The target is the bacterial protein ElaA: MSKLTDSISWRFVDFESLTTGELYALLQLRSEVFVVEQNCVFQDMDGADAQAMHLLGTLQGQLVAYARCFAAGVKFAEASIGRVITRDVLRGSGAGHVLVQQAIAQLSQHWGRQAIRIGAQARLESFYAQHGFVSSGATYIEDDIPHIEMLRSA

The starting design is a 73-residue minibinder: SYWERQARRALEVARRYVDPDNEEAQRLFREAGRKLDADDLLEFYRILNAIMEKYAPENLSEFFDKHFTEDGR

The predicted pose of the binder on its target:
């Protein structure tokens, strides 16, 4: 018996290995979710994408899941995961958990097992806690929503 | 606002996963409601997540995936 998430094809690629179609699709998805749907005016294309590994989840040729991963020393002293998205078609399927598991696994395979830090929206604290992230104490308000820095030990 | 609407939706959905006769859970839902009414979203989400972790049924992972996935930053 197959879950919908078993049908997702995963790629973990550096910026230079993205096709122009893949690059457009991930930037379009990020703009749709973070800027348009969340009604938040900010510079999503922050100049860091060339330094990142990009985790792409596709279903039937469509980008449906995404995360951006950095090595230690790029965004934080630790390695990091951000820009975590699943599309509505995956809602309730467990895809968010699979995406985070993939990001941790791929990051660890690529740069070695190590601590990972995230700046999570506070509403997602318990979601990330299921993956070993623990609040590091720092909280802040950004775009009218509280955020919590969280750390996952190696 | 967008975030207030999302918070009220999360509260409404969370109540469906928890036994309405669980008096401690219901007290905590009321406390979360007071935090939301006071625009204290940080404390609201901490209370809501604590309720779901302690009193929600086995499908807690499904609840968080369904209603809490989509992290912008």
């Amino acid at each position: 018996m197959s879950k919908l998430t078993d049908s997702i094809s995963w790629r973990f690629v550096d910026f230079e290995s993205l096709t122009t179609g893949e690059l457009y699709a991930l930037l379009q998805l990020r703009s749709e979710v973070f800027v348009v749907e969340q009604n938040c005016v900010f510079q999503d294309m922050d100049g860091a994408d060339a330094q990142a590994m990009h985790l792409l989840g596709t279903l039937q040729g469509q980008l449906v899941a995404y995360a951006r991963c950095f090595a230690a020393g790029v965004k934080f002293a630790e390695a990091s995961i951000g820009r975590v998205i699943t599309r509505d078609v995956l809602r309730g399927s467990g895809a968010g958990h699979v995406l985070v598991q993939q990001a941790i696994a791929q990051l660890s395979q690529h740069w070695g097992r190590q601590a990972i830090r995230i700046g999570a929206q506070a509403r997602l604290e318990s979601f990330y806690a299921q993956h070993g992230f623990v609040s590091s104490g720092a909280t802040y308000i950004e775009d009218d929503i509280p955020h919590i820095e969280m750390l996952r030990s190696a | 606002s967008y975030w207030e609407r999302q918070a009220r939706r999360a509260l409404e959905v969370a109540r469906r996963y928890v036994d309405p006769d669980n008096e401690e859970a219901q007290r905590l839902f009321r406390e979360a409601g007071r935090k939301l009414d006071a625009d204290d979203l940080l404390e609201f989400y901490r209370i809501l997540n604590a309720i779901m972790e302690k009193y929600a049924p086995e499908n807690l992972s499904e609840f968080f995936d369904k209603h809490f996935t989509e992290d912008g930053r």

On the target, the site includes helical patches around Glu37, His97 and Phe127, a strand carrying Pro146, and loops around Val84, Gly92 and Arg123. The binder meets it with its first, third and fourth helices and a C-terminal tail. All structures and binding effects here are computed predictions, not experimental findings.

Each mutant is made from the best design so far, called the template. Target residues are marked as such; all others belong to the binder.

## Mutant 1

Problem. If the binder carried Glu53 to Gly, would its predicted binding get stronger?

Solution. No, it would stay about the same, and the template is unchanged. Glu53, in helix 3, hydrogen-bonds to target Ser126, whereas glycine makes no lasting contact. That bond seems dispensable, although new tail contacts may offset its loss.

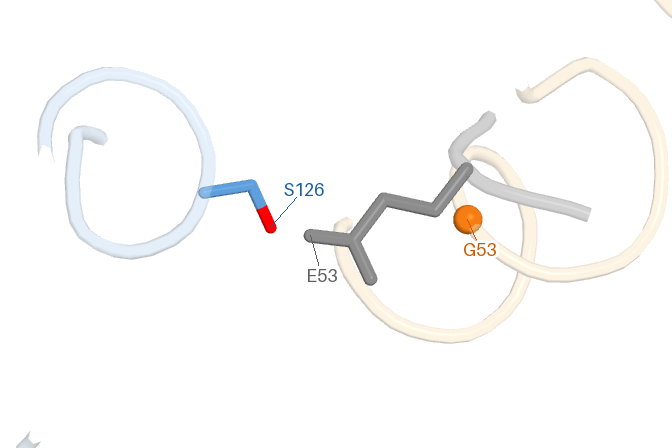
Glu53 to Gly beside target Ser126, with the old side chain gray, the new residue orange and target residues blue. The close-ups each come from a single predicted structure, whose polar contacts are dashed; only those that persist from model to model count as bonds in the text.

## Mutant 2

Problem. After Phe68 to Arg, is the binder predicted to bind more or less avidly?

Solution. Less avidly, it seems, so Phe68 stays. This tail residue rests against target Arg123 and Leu124, and the mutant has no reliable docked position. Arginine probably suits neither the greasy leucine nor the positive neighbor.

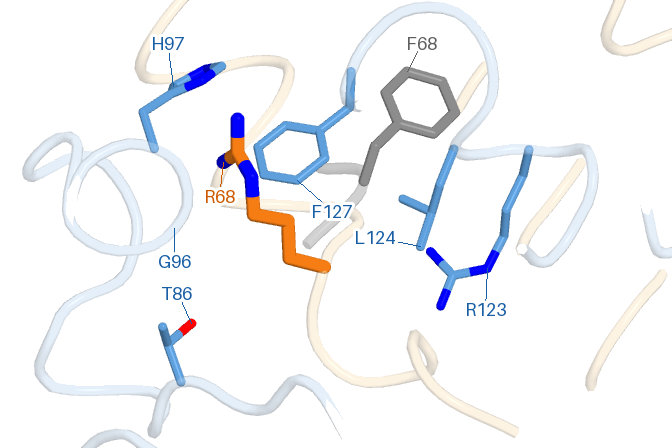
Phe68 to Arg, overlaid on the earlier pose, near target Arg123, Leu124 and Phe127.

## Mutant 3

Problem. Claim: Thr69 to Arg makes a better predicted binder than the template. Agree or disagree?

Solution. Agree, and it becomes the template. In the tail, Thr69 only grazes target Thr86 and Gly96. Arginine forms salt bridges with target Glu37 and Asp88 and hydrogen-bonds with target Thr86. Reaching the acids apparently outweighs the nearby positive charge of target Arg91.

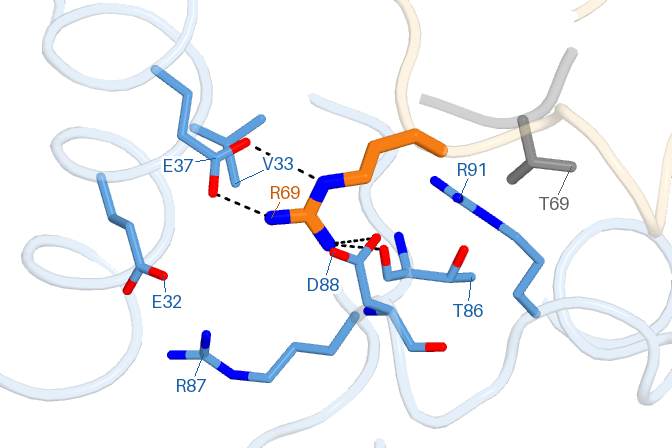
Thr69 to Arg among target Glu37, Thr86, Asp88 and Arg91.

## Mutant 4

Problem. Would Leu41 to Arg strengthen predicted binding?

Solution. No, it would weaken it greatly, so Leu41 stays. From helix 3, leucine lies against target Pro146; with arginine, the model cannot place the binder confidently. A proline ring offers nonpolar surface and nothing to balance a charge, which likely explains the loss.

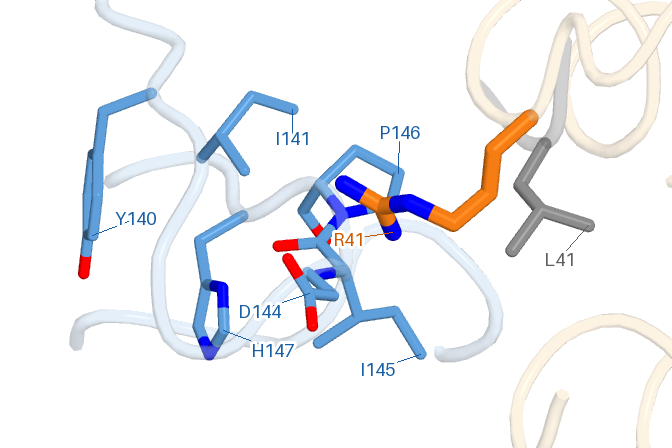
Leu41 to Arg, overlaid on the earlier pose, near target Ile145 and Pro146.

## Mutant 5

Problem. After Phe64 to Val, Glu70 to Val and Arg73 to Leu, is modelled binding more or less avid?

Solution. Apparently neither, and the template stands. In helix 4, Val64 keeps target Phe127 but loses target Leu124 and Ser126. The tail changes partners: Glu70 and Arg73 had salt bridges with target Arg123 and Asp143, respectively, while Val70 meets target Val84 and Phe127, and Leu73 meets target Ile118 and Tyr128. New hydrophobic packing may compensate for the lost polar bonds.

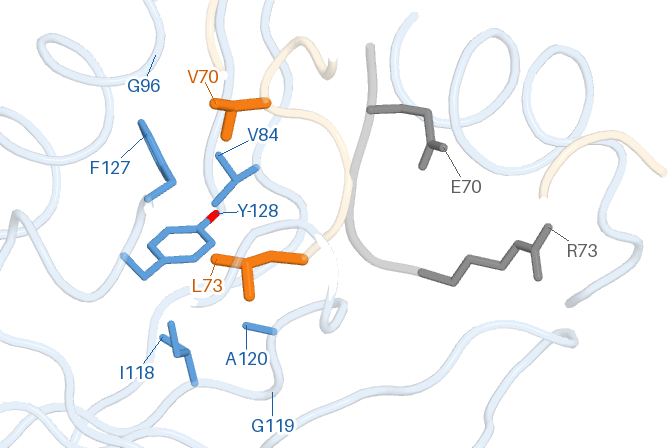
Arg73 to Leu and Glu70 to Val, with the old binder overlaid on the new pose, near target Val84, Ile118, Phe127 and Tyr128.

## Mutant 6

Problem. Claim: Phe64 to Ile with Asp65 to Asn improves on the template's predicted binding. Agree or disagree?

Solution. Disagree; it is far worse and is dropped. In helix 4, Phe64 covers target Leu124, Ser126 and Phe127, while Asp65 hydrogen-bonds to the backbone of target Gly92 and Gly94. No dependable complex emerges, and this pair alone cannot show which substitution is responsible.

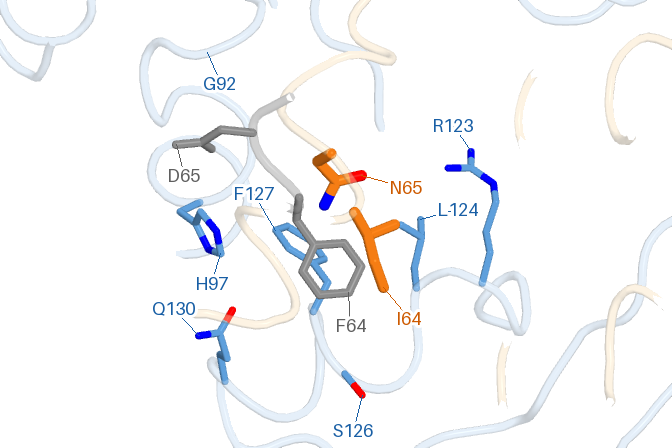
Asp65 to Asn and Phe64 to Ile, overlaid on the earlier pose, near target Gly92, Leu124 and Phe127.

## Mutant 7

Problem. If the binder carried Asp65 to Tyr, would its computed binding get stronger?

Solution. No, it would weaken sharply, so Asp65 stays. The mutant's placement is uncertain. A compact carboxylate suits the exposed backbone amides of the target's glycine-rich loop, and a bulky, neutral ring probably cannot take its place.

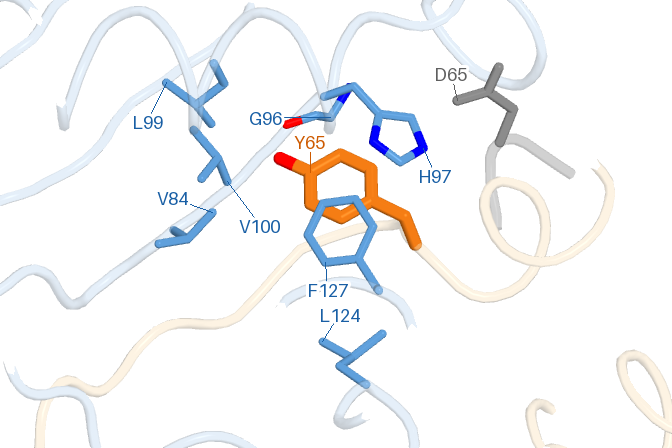
Asp65 to Tyr, overlaid on the earlier pose, near target Gly96, His97 and Val100.

## Mutant 8

Problem. After Phe64 to Ile alone, is predicted binding more or less avid?

Solution. Much less avid, with no convincing pose, so Phe64 stays. This substitution could account for mutant 6 by itself. Isoleucine may fit target Leu124 and Phe127 less well than a flat ring, although valine was tolerated alongside the altered tail of mutant 5.

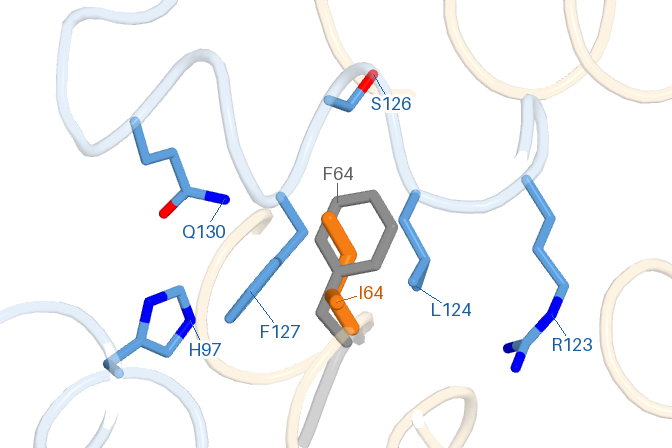
Phe64 to Ile near target Leu124, Ser126 and Phe127.

## Mutant 9

Problem. Claim: Arg46 to Ile, Leu60 to Tyr and Asp65 to Glu together make a better predicted binder. Agree or disagree?

Solution. Disagree; it is far worse and is discarded. The substitutions remove the charge that paired helix 3 with target Glu125, enlarge the helix 4 side chain touching target Ser126 and Gln130, and lengthen the acid at the glycine-rich loop. Any could matter, and no trustworthy pose is available to distinguish them.

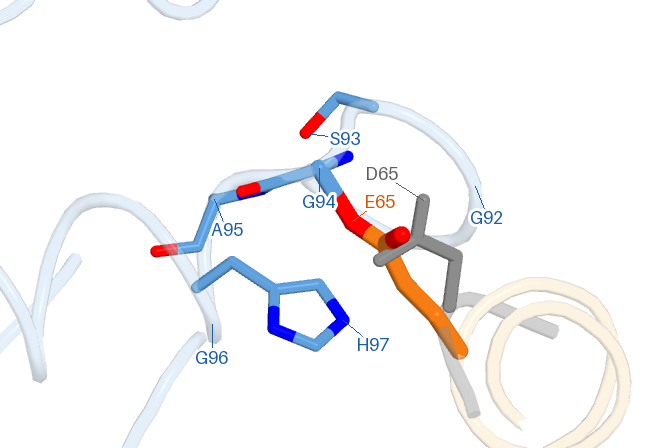
Asp65 to Glu beside the target stretch from Gly92 to His97.

## Mutant 10

Problem. Would Glu53 to Leu with Glu70 to Asp strengthen predicted binding?

Solution. No, it would weaken instead, and neither is kept. Leu53 cannot hydrogen-bond to target Ser126. The shorter Asp70 retains the salt bridge with target Arg123 but loses target Phe34, Ile85 and Gln121. Since glycine was tolerated at 53, lost reach at 70 is a plausible but unproven cause.

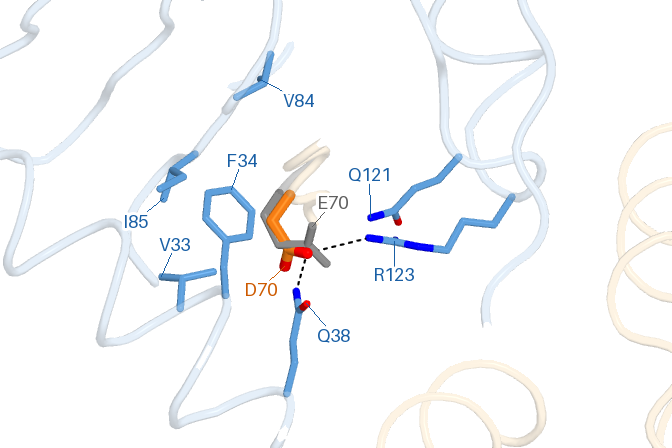
Glu70 to Asp among target Val33, Phe34, Ile85 and Arg123.

## Mutant 11

Problem. After Tyr45 to Trp and Lys66 to Tyr, is modelled binding more or less avid?

Solution. Less avid, it seems, so the template remains. Tyr45, in helix 3, leans on target Arg123, while Lys66, in helix 4, just brushes target Arg91. The mutant does not dock reliably. Either new ring might crowd the interface.

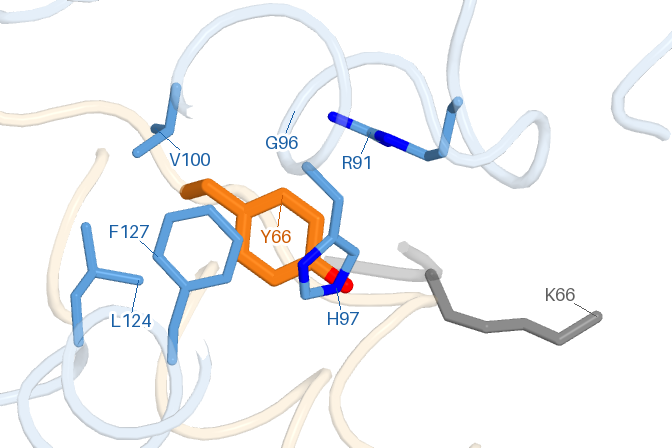
Lys66 to Tyr, overlaid on the earlier pose, near target Arg91 and His97.

## Mutant 12

Problem. Claim: Glu53 to Asp with Lys66 to Glu beats the template in predicted binding. Agree or disagree?

Solution. Agree, by a wide margin, and both enter the template. Asp53 preserves the hydrogen bond to target Ser126, which Asn49 now also bonds. Glu66 gains a hydrogen bond through its backbone to target Arg91. Reversing the charge near that arginine may help, but these modest contact changes do not fully explain the gain.

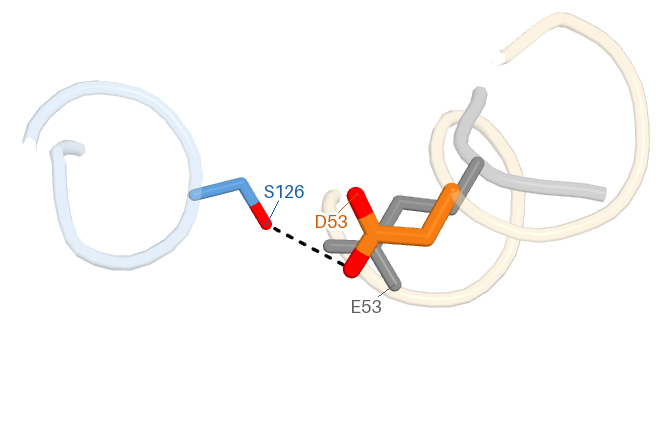
Glu53 to Asp beside target Ser126.

## Mutant 13

Problem. If the binder carried Leu42 to Ala, Asp65 to Glu and Arg69 to Asn, would its predicted binding get stronger?

Solution. No, it would be much weaker, and none is kept. In helix 3, Ala42 holds target Pro146 but loses target Ile148. Glu65 still bonds to the glycine-rich loop. Asn69 forfeits the salt bridges with target Glu37 and Asp88, a likely contributor given mutant 3.

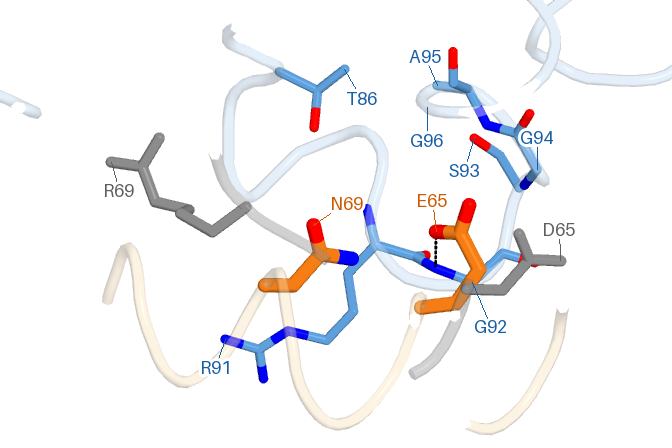
Arg69 to Asn and Asp65 to Glu near target Thr86, Arg91, Gly92 and Gly94.

## Mutant 14

Problem. After Asn49 to Met and Leu60 to Arg, is computed binding more or less avid?

Solution. Far less avid, so both are dropped. In helix 3, Met49 touches target Ser126 but lacks asparagine's hydrogen bonds. Arg60 bonds to that serine while giving up leucine's packing against it and target Gln130. Asp53 loses its bond too, suggesting that the arrangement around the serine is easily disturbed.

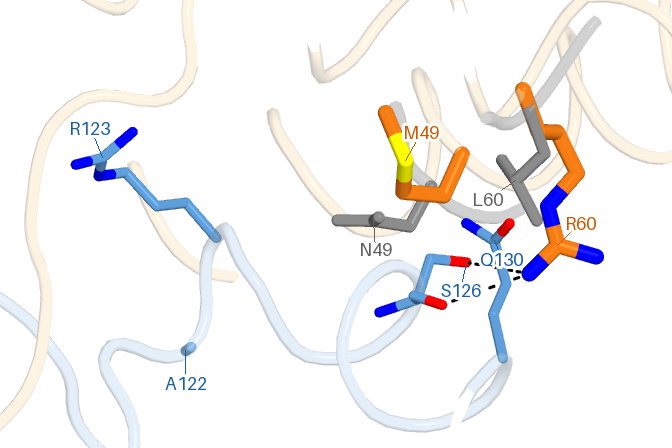
Asn49 to Met and Leu60 to Arg near target Ser126 and Gln130.

## Mutant 15

Problem. Claim: Leu60 to Ala with Phe64 to Leu makes a better predicted binder. Agree or disagree?

Solution. Disagree; it is far worse, and the template holds. Ala60 no longer reaches target Ser126 or Gln130. Leu64 picks up target Gln130 but loses target Leu124. Shrinking both side chains probably leaves this face of helix 4 underpacked.

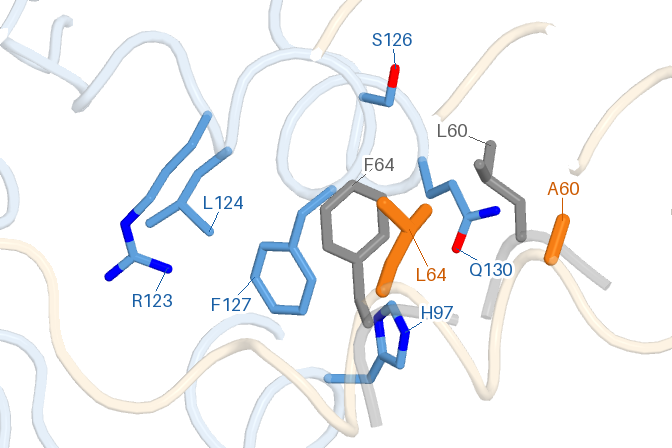
Phe64 to Leu and Leu60 to Ala near target Leu124, Ser126, Phe127 and Gln130.

## Mutant 16

Problem. Would Gln6 to Glu, Arg9 to Asp and Glu70 to Phe strengthen predicted binding?

Solution. Yes, and all are kept. In helix 1, position 6 makes no steady contact either way, while Asp9 removes a positive charge near target Arg91. Phe70 gives up the salt bridge with target Arg123 but lays a ring against target Val33, Phe34, Gln38 and Ile85. Better packing and reduced repulsion are both plausible, and the credit cannot be divided.

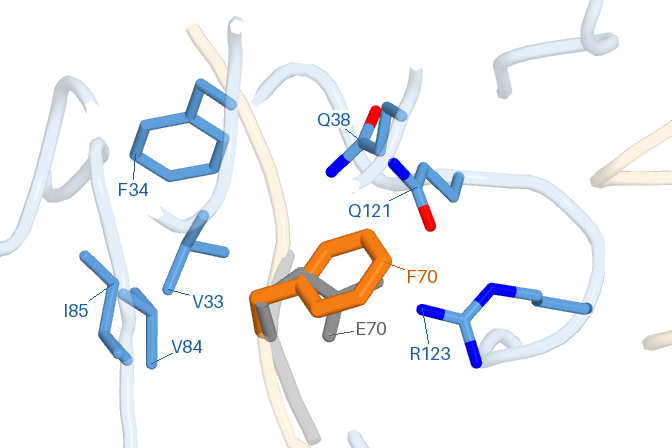
Glu70 to Phe among target Val33, Phe34, Gln38 and Ile85.

## What ElaA wants from a binder

Mutant 16 is the best design overall, with a confidently modelled interface and far better predicted binding than the start. It carries Gln6 to Glu, Arg9 to Asp, Glu53 to Asp, Lys66 to Glu, Thr69 to Arg and Glu70 to Phe.

Final sequence: SYWEREARDALEVARRYVDPDNEEAQRLFREAGRKLDADDLLEFYRILNAIMDKYAPENLSEFFDEHFRFDGR

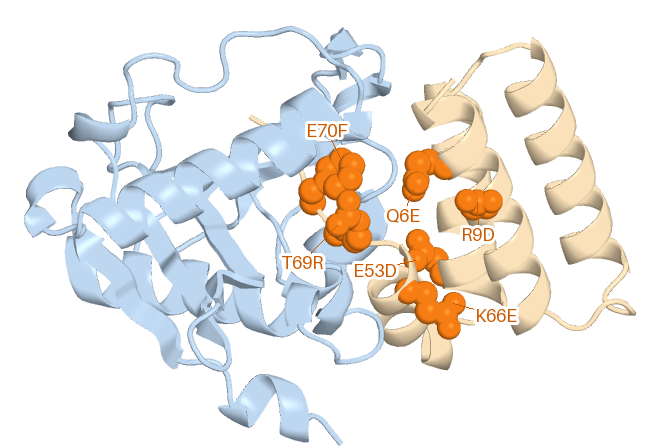
The final complex, with the target pale blue, the binder pale orange and side chains that differ from the start as orange spheres.

The predictions favor nonpolar side chains at the main packing sites: Leu41 on target Pro146, and Phe64 and Phe68 against target Leu124 and Phe127. They also favor Arg69 at target Glu37 and Asp88, and Asp65 at the glycine-rich loop. Tyr2 and Trp3 pack around target Gln38 but were never varied.

Evidence from combined substitutions is less certain. It supports Phe70 against target Val33 and Phe34, leucines at 42 and 60, Tyr45 on target Arg123, small polar residues at 49 and 53 near target Ser126, and acids at 9 and 66, where positive side chains had approached target Arg91.

The predictions argue against arginine at 41 or 68, isoleucine at 64 and tyrosine at 65, and more tentatively against shortening the side chains at 60, 69 or 70.